# Reshaping a minibinder for a Nudix hydrolase

The target, a Nudix hydrolase domain-containing protein from Pseudomonadota: MAERDDGARCDADWIRRRFLTDPEIDPVREDDAQHVGLRPAAVLVPLVARLGDVTVLLTRRTDHLHHHPGQISFPGGRVEETDVSSVMTALRETEEEIGLPPDKVELLGELPEYVTGTGFRITPVVGLVHPPFELKLDTFEVAEAFEVPLSYFLDPANHQRHSREYQGRMRQYYAMPYAGHFIWGATAGMLVSLYRYLVHK

The starting design, an 86-residue minibinder: MRKRTKSGMYFLALRIIMRIYVERGFKELEEDYVELSRKLDPEELAVEMFYRAKDVIPGFTEEFIEELREKATEENFEEILKAIGL

Backbone model:
């Protein structure tokens, strides 16, 4: 349930207030901390302000892509030289990928940067998305877009820790399965950061 | 580690502005933020919200500067003040 400890709902006003608190949270880090030549990227963490609920809007990559086929991710991409800010990167890539107009997005702030094991430094830009809107997917890159209740991610019982062998070593990662979607890796890590930011003490 | 991106430093400024405003109970500025944040980038938004708060809150500028100096790096502090025109 997307409720606070006192039973109140976690609505758009509550989210806005949490972003005013300016908490310092520990960033979520992948096991492999050693890498060089970090490439900047940004994503939009889109919190859709539905009547009576807030959801997180996510995408699934098409299966034919050579990197991360079928993975669940936030809309976003690499910073381009013409981007004046990580906000511009996040909004530009989101409009290109799923057709969400920037004027539907109320900016709230940023989460701590997420460093991937593949050499990216991702800035997660958080925004409230205001219906109505109509998505227009770039179907070459995006197989689907879907929404998950924010309450699912705000329940730490849903933050699973998984292990798998990778390059001869056991690596731990977060996973958050929902309705047949397997949300893991960097996306799940940033969702843990969102959780820590919103429910910090 | 308070290292911030360019957007992040203006979100810091906005957070300070809005916290002062919320403490003083001016509901109109909250509504202004929501409307303008859908139209303005973080720098433009910070400047606009600063001057709206300054117009209605006695002592706002001094309180903002004091808290910004406490929370920002020296480089970010100077850049934010320059953007606002202080």
């Amino acid at each position: 349930m997307a409720e606070r400890d006192d039973g109140a709902r976690c609505d758009a006003d509550w989210i806005r207030r949490r972003f005013l608190t300016d908490p310092e949270i520990d960033p979520v880090r992948e096991d492999d901390a050693q890498h060089v030549g970090l490439r900047p990227a940004a994503v939009l963490v889109p919190l859709v302000a539905r009547l009576g609920d807030v959801t997180v809007l996510l995408t699934r990559r098409t299966d034919h892509l050579h990197h991360h086929p079928g993975q669940i991710s936030f809309p976003g991409g690499r910073v381009e030289e013409t981007d004046v800010s990580s906000v511009m990167t996040a909004l530009r890539e989101t409009e290109e990928e799923i057709g969400l107009p920037p004027d539907k997005v109320e900016l709230l702030g940023e989460l701590p940067e997420y460093v991937t094991g593949t050499g990216f430094r991702i800035t997660p830009v958080v925004g409230l998305v205001h219906p109505p809107f109509e998505l227009k997917l770039d179907t070459f890159e995006v197989a689907e877009a879907f929404e998950v209740p924010l309450s699912y991610f705000l329940d730490p019982a849903n933050h699973q820790r998984h292990s798998r062998e990778y390059q001869g070593r056991m690596r731990q990662y977060y996973a958050m399965p929902y309705a047949g979607h397997f949300i893991w890796g960097a996306t799940a890590g940033m969702l843990v950061s969102l959780y820590r930011y919103l429910v910090h003490k | 580690m308070r290292k911030r991106t360019k957007s992040g430093m203006y979100f810091l400024a906005l957070r300070i502005i809005m916290r002062i405003y919320v403490e003083r109970g001016f509901k109109e500025l909250e509504e202004d933020y929501v409307e303008l944040s859908r139209k303005l980038d973080p720098e433009e938004l910070a400047v606009e919200m600063f001057y709206r708060a300054k117009d209605v809150i006695p002592g706002f500028t001094e309180e903002f500067i004091e808290e910004l100096r406490e929370k920002a790096t020296e480089e970010n502090f100077e850049e934010i003040l320059k953007a606002i025109g202080l």

The site centers on a target strand running from V105 to E110. Around it lie a helix carrying R16, F19 and L20, a loop containing the acidic D22, and a stretch from V84 to M88. The binder meets this surface with its N-terminal loop, its first two helices and the start of its third.

All structures here are computed, and every verdict on binding is a prediction rather than a measurement. Each mutant is compared with the parent, meaning the best design so far.

## 1. F11M

Problem: The binder's F11, in helix 1, rests against the target's V87, L107, L108, G109 and E110. Can a flexible methionine do the same job?

Solution: The mutant comes out far behind in the prediction and cannot be placed reliably on the target. A broad, rigid ring probably covers this largely nonpolar patch in a way that a slender chain cannot. F11 stays.

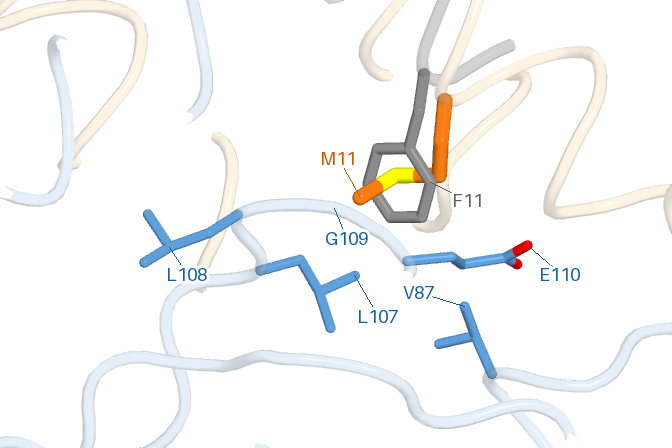
F11M beside target V87 and L107 to E110, with the old side chain gray, the new one orange and target residues blue. Dashes in these pictures mark polar contacts in a single prediction; the text goes by what most predictions agree on, which may be fewer bonds.

## 2. R2K/V34R

Problem: Binder R2, in the N-terminal loop, forms a salt bridge with target D22, while V34 in helix 2 leans on target R16 and E106. What happens with lysine at the first position and arginine at the second?

Solution: The pair scores far below the parent and is dropped. No dependable bound arrangement emerges. Lysine keeps the charge at position 2, so a bulky positive side chain near target R16 is the likelier culprit, but the substitutions are not tested separately.

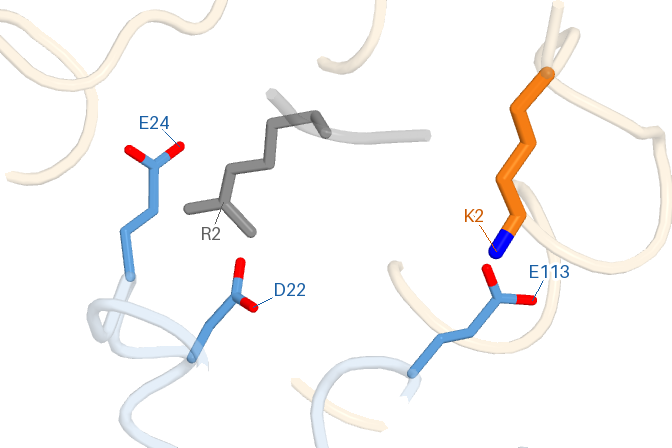
R2K near target D22, E24 and E113, with the mutant overlaid on the parent's pose.

## 3. M1R

Problem: The binder's first residue has no lasting contact with the target. Does an arginine there matter?

Solution: It does: M1R comes out ahead in the prediction and becomes the parent. R1 makes no lasting contact either, although binder D41 gains a hydrogen bond to target S85. Extra positive charge may suit the acidic residues of the site, but the contacts offer no direct explanation.

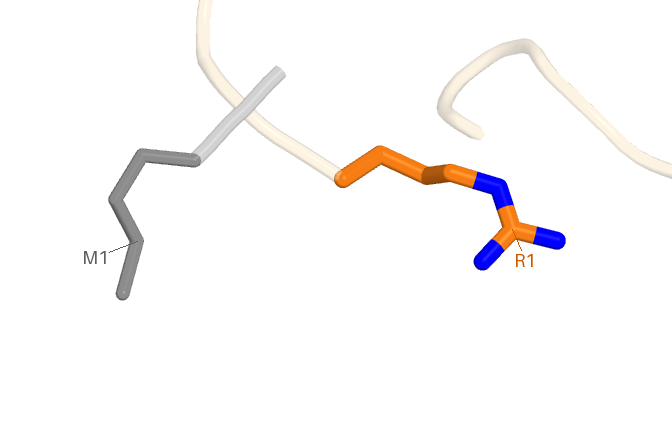
M1R, with the earlier binder overlaid on the mutant's pose and no target residue near enough to draw.

## 4. R15T/R19P

Problem: In helix 1, binder R15 lies against target F19, L20 and D22 and forms a salt bridge with D22. Binder R19 only grazes L20. How do threonine and proline fare in their places?

Solution: This mutant falls far behind in the prediction and is set aside. T15 still reaches L20 and D22 but loses F19 and the salt bridge, and P19 remains at the edge of L20. Elsewhere, binder V34 picks up target R16, while the hydrogen bond from D41 to target S85 disappears. Lost charge pairing and a proline straining the helix could each be responsible.

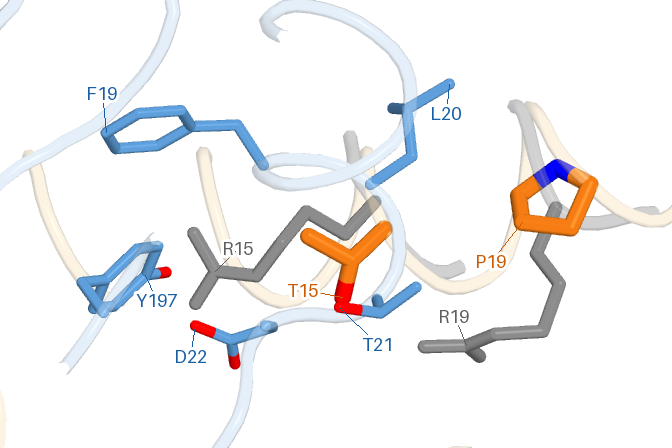
R15T/R19P with target F19, L20, T21, D22 and Y197.

## 5. E35K

Problem: Binder E35 sits in helix 2 without consistently touching the target. What does reversing its charge do?

Solution: The mutant scores about level with the parent, which is retained. K35 also stays clear of the target, suggesting that added positive charge is not useful everywhere.

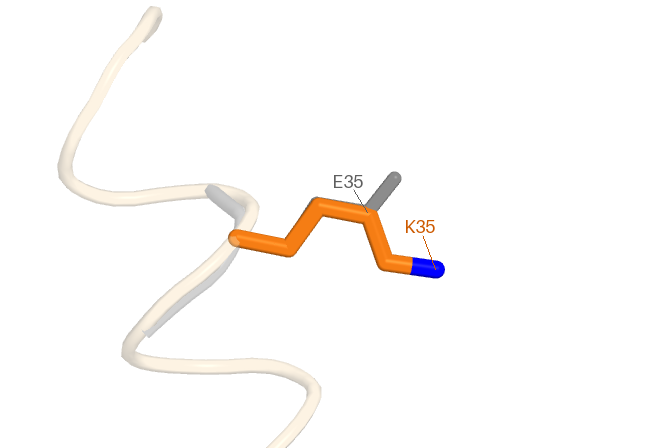
E35K, with no target residue close enough to show.

## 6. V34I/E70K

Problem: In the current parent, binder V34 contacts target E106, and E70 in helix 4 has no regular partner on the target. What follows from a slightly larger branched residue at 34 and a charge reversal at 70?

Solution: The mutant scores above the parent, and both substitutions carry forward. I34 touches R16 as well as E106, while K70 remains out of contact. Isoleucine's extra carbon may fit better against the nonpolar stems of those charged side chains. However, valine also reaches R16 in some models, and a longer-range effect of E70K cannot be excluded.

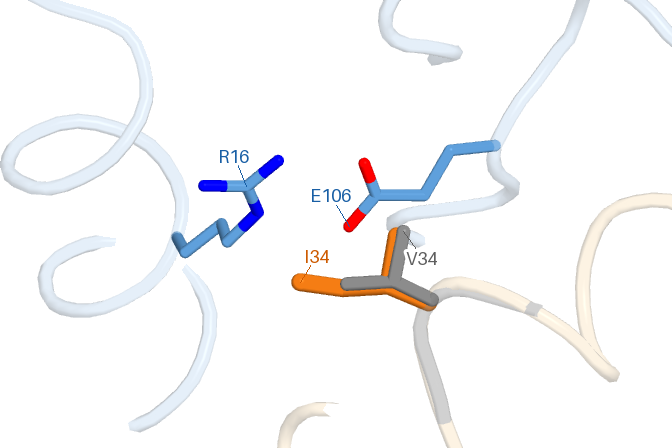
V34I next to target R16 and E106.

## 7. G8S

Problem: Binder G8, in helix 1, just brushes target E110. Is there room for serine?

Solution: G8S comes out behind in the prediction, so glycine is kept. S8 gets no better hold on E110, and binder T5 loses its hydrogen bond to that residue. Even a small side chain may disturb the close approach that T5 needs.

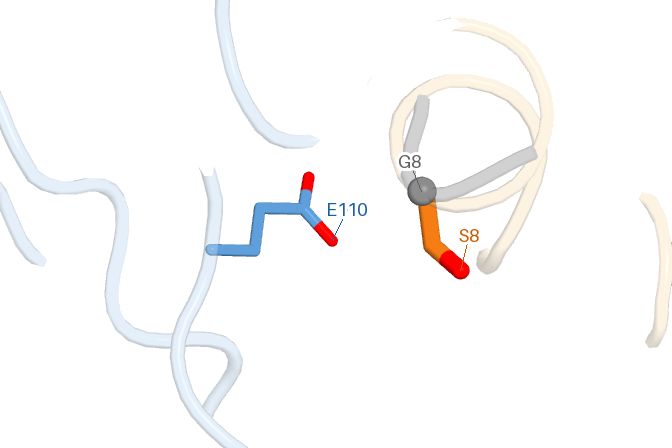
G8S alongside target E110.

## 8. S7Q/S37R

Problem: Binder S7, in helix 1, skims target S85, S86, V87 and E110. Binder S37, in helix 2, hydrogen-bonds to the backbone of target L107. How does the design respond when both serines grow?

Solution: It scores far below the parent, and neither substitution survives. The model finds no trustworthy placement for the binder. Crowding is plausible, especially where S37 sits right against the strand, though either change could be the cause.

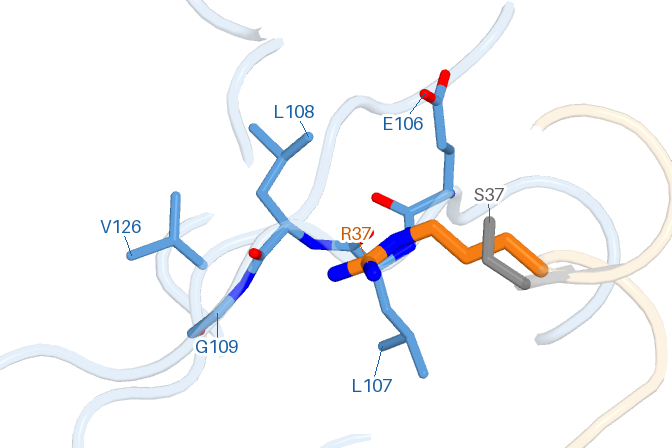
S37R with target E106 to G109 and V126, the mutant superimposed on the parent's pose.

## 9. R4F

Problem: Binder R4, in the N-terminal loop, makes a salt bridge with target D22. Can an aromatic ring stand in for it?

Solution: The prediction puts R4F far behind, and arginine stays. F4 finds no stable contact, and binder R15 loses touch with target F19. Phenylalanine cannot pair with an aspartate, and it apparently finds no nonpolar surface to compensate.

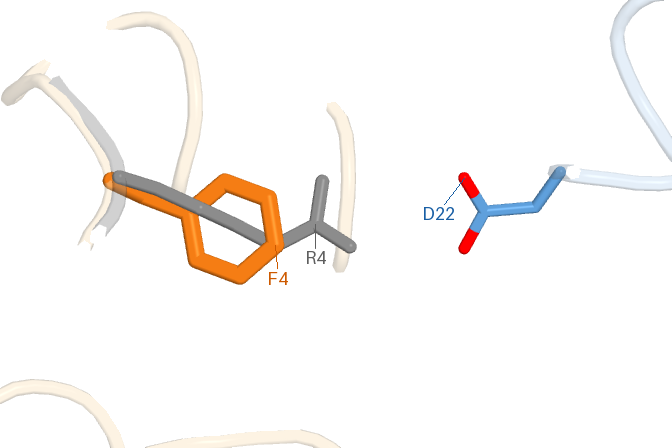
R4F and target D22.

## 10. S7H

Problem: Binder S7 still makes only glancing contact with target S85 to V87 and E110. What does histidine do here on its own?

Solution: S7H scores far below the parent and is discarded. H7 does hydrogen-bond to S85 and rest against S85 and V87. But binder R38, while gaining a hydrogen bond to target H130, loses its bond to the D103 backbone and its contact with V105 and E106. The larger ring seems to shift the binder, buying local contacts at a cost elsewhere.

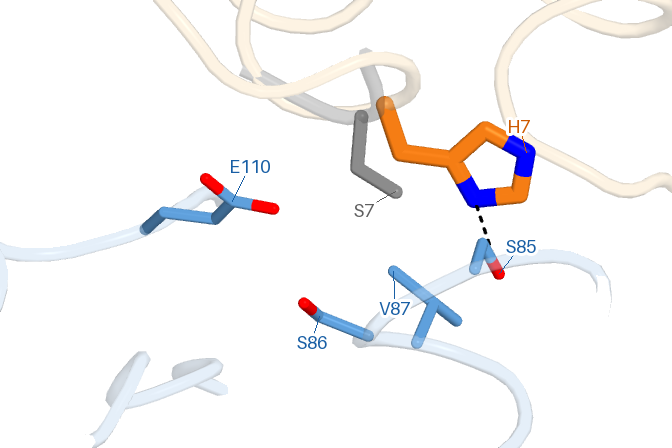
S7H among target S85, S86, V87 and E110.

## 11. M18R

Problem: Binder M18, in helix 1, lies against target L20. How does a charged residue fare beside that leucine?

Solution: M18R comes out ahead in the prediction and is the new parent. R18 keeps the L20 contact, and binder R2 regains a salt bridge with target D22. Arginine's long stem can probably cover leucine much as methionine does, leaving its charged tip in water. That accounts for the tolerance better than for the gain.

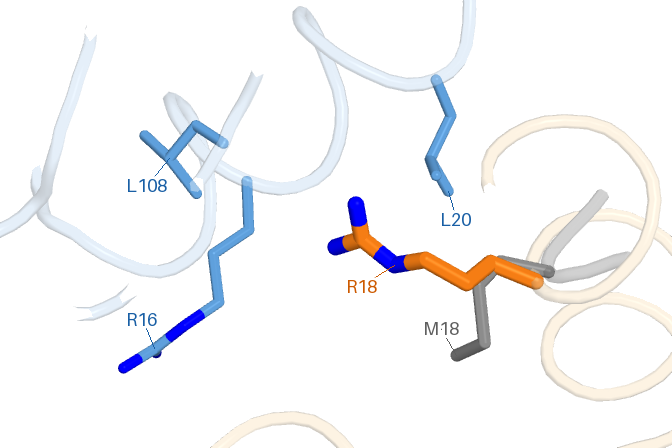
M18R with target R16, L20 and L108.

## 12. R38L

Problem: Binder R38, in helix 2, hydrogen-bonds to the backbone of target D103 and lies along D103, V105, E106 and H130. Is a nonpolar side chain enough?

Solution: The leucine mutant scores below the parent, so R38 remains. L38 contacts D103 through E106 but gives up the hydrogen bond and H130, and binder R15 slips off target F19. Arginine's reach and polar tip likely suit this acidic edge better.

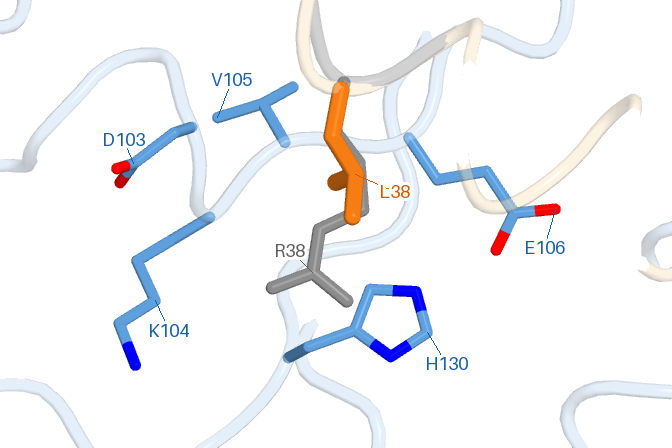
R38L against target D103, K104, V105, E106 and H130.

## 13. K6D/R18K

Problem: In helix 1, binder K6 lightly touches target V84, and R18 covers target L20. What do aspartate at 6 and lysine at 18 change?

Solution: The prediction is roughly a tie, and the parent stands. K18 still covers L20, while D6 makes no lasting contact. The binder's N-terminal loop changes partners: R2 and R4 release target D22, and T5 loses its bond to E110. Instead, R4 settles against target V79 and S85, and T5 forms a backbone-to-backbone hydrogen bond with V84. The new contacts may offset those lost.

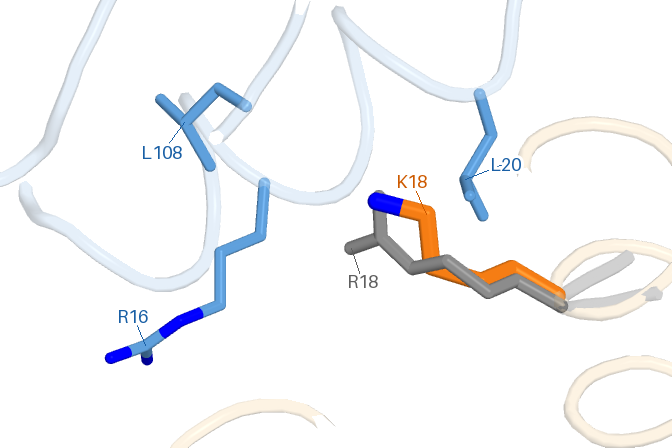
R18K with target R16, L20 and L108.

## 14. S7P

Problem: In the current parent, binder S7 hydrogen-bonds to target S86. How does proline fit this spot early in helix 1?

Solution: S7P lands behind in the prediction and is not kept. P7 rests against V87 but has no hydroxyl for S86, and binder D41 loses its bond to target S85. Together with the histidine result, this suggests that the position favors something both small and polar.

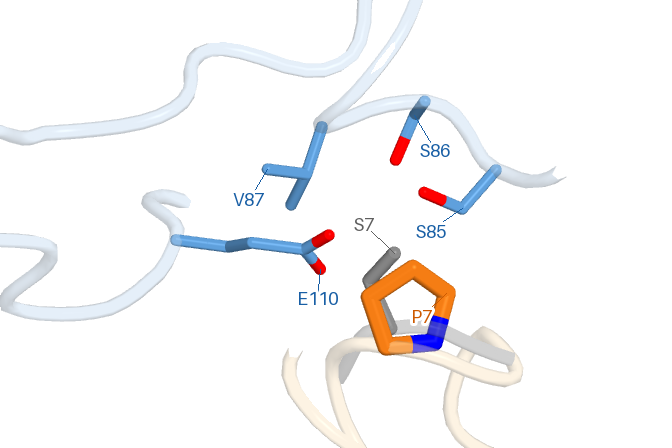
S7P near target S85, S86, V87 and E110.

## 15. I34R/R38M

Problem: Binder I34 contacts target R16 and E106. One turn along, R38 bonds to the target's D103 backbone and touches V105, E106 and H130. What if arginine moves to 34 and methionine takes 38?

Solution: The mutant scores far below the parent and is abandoned. Its position on the target is too uncertain to read contacts from. Methionine lacks arginine's hydrogen-bonding tip, and R34 may crowd or repel target R16. Both mutants carrying R34 fare poorly, but each includes another substitution.

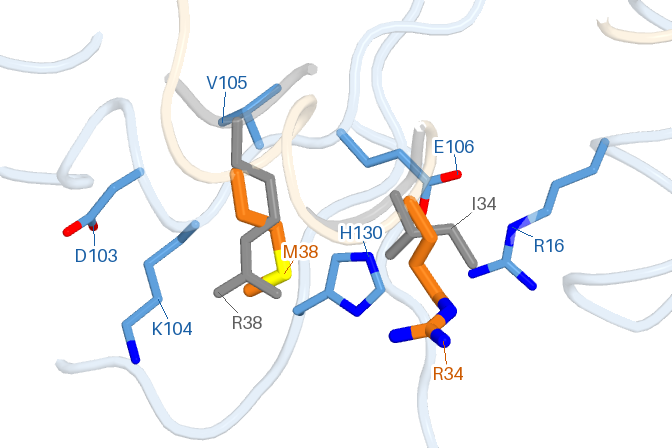
I34R/R38M with target R16, D103 to E106 and H130, the mutant placed on the parent's pose.

## 16. L12M

Problem: Binder L12, in helix 1, has only marginal contact with target D22. Does methionine make a difference?

Solution: The two designs score about the same, and leucine is retained. M12 has no persistent target contact, so the position appears peripheral.

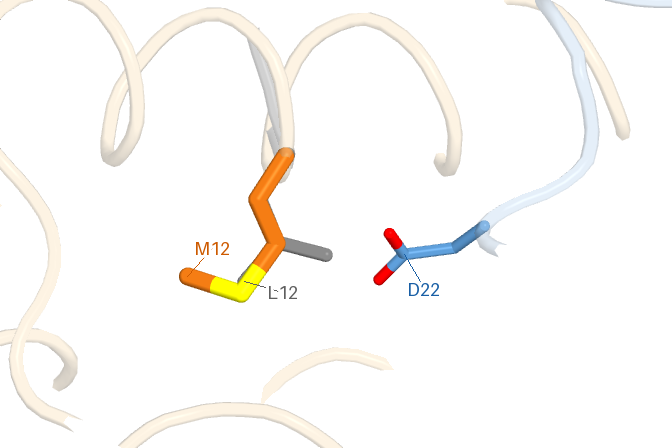
L12M near target D22.

## What this target wants

The best design carries M1R/M18R/V34I/E70K and scores far above the start, with a confidently predicted interface: RRKRTKSGMYFLALRIIRRIYVERGFKELEEDYIELSRKLDPEELAVEMFYRAKDVIPGFTEEFIEELRKKATEENFEEILKAIGL

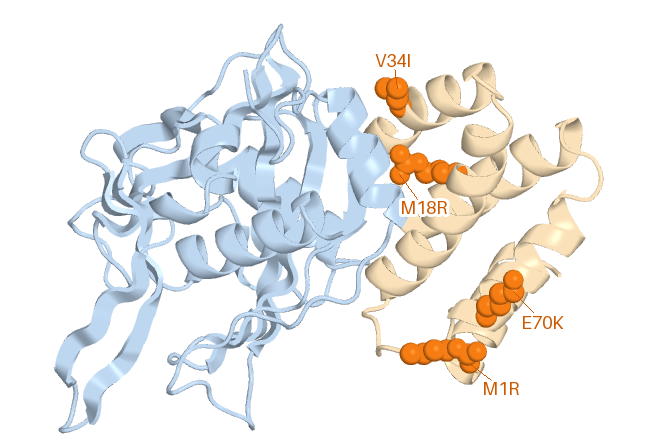
The final complex, with the target pale blue, the binder pale orange and side chains that differ from the start as orange spheres.

The predictions favor an aromatic ring at binder position 11, covering target V87 and L107 to E110. Nearby, binder Y33 bonds to the L107 backbone and P42 rests against V87 and L107, though neither was varied.

Around target D22, the favored design places arginines at 2, 4 and 15, although the N-terminal loop can apparently find other partners. Target L20 accepts a long side chain at binder position 18, with arginine scoring above methionine. On helix 2, the predictions favor a branched nonpolar residue at 34, facing target R16 and E106, and an arginine at 38 that reaches the D103 backbone.

Close approaches seem to call for small residues: serine at 7, glycine at 8 and probably serine at 37. The predictions argue against bulk at those positions, replacing the ring at 11 with methionine, and nonpolar replacements for R4 or R38. Arginine at 34 and proline at 19 are also suspect, though neither was tested alone.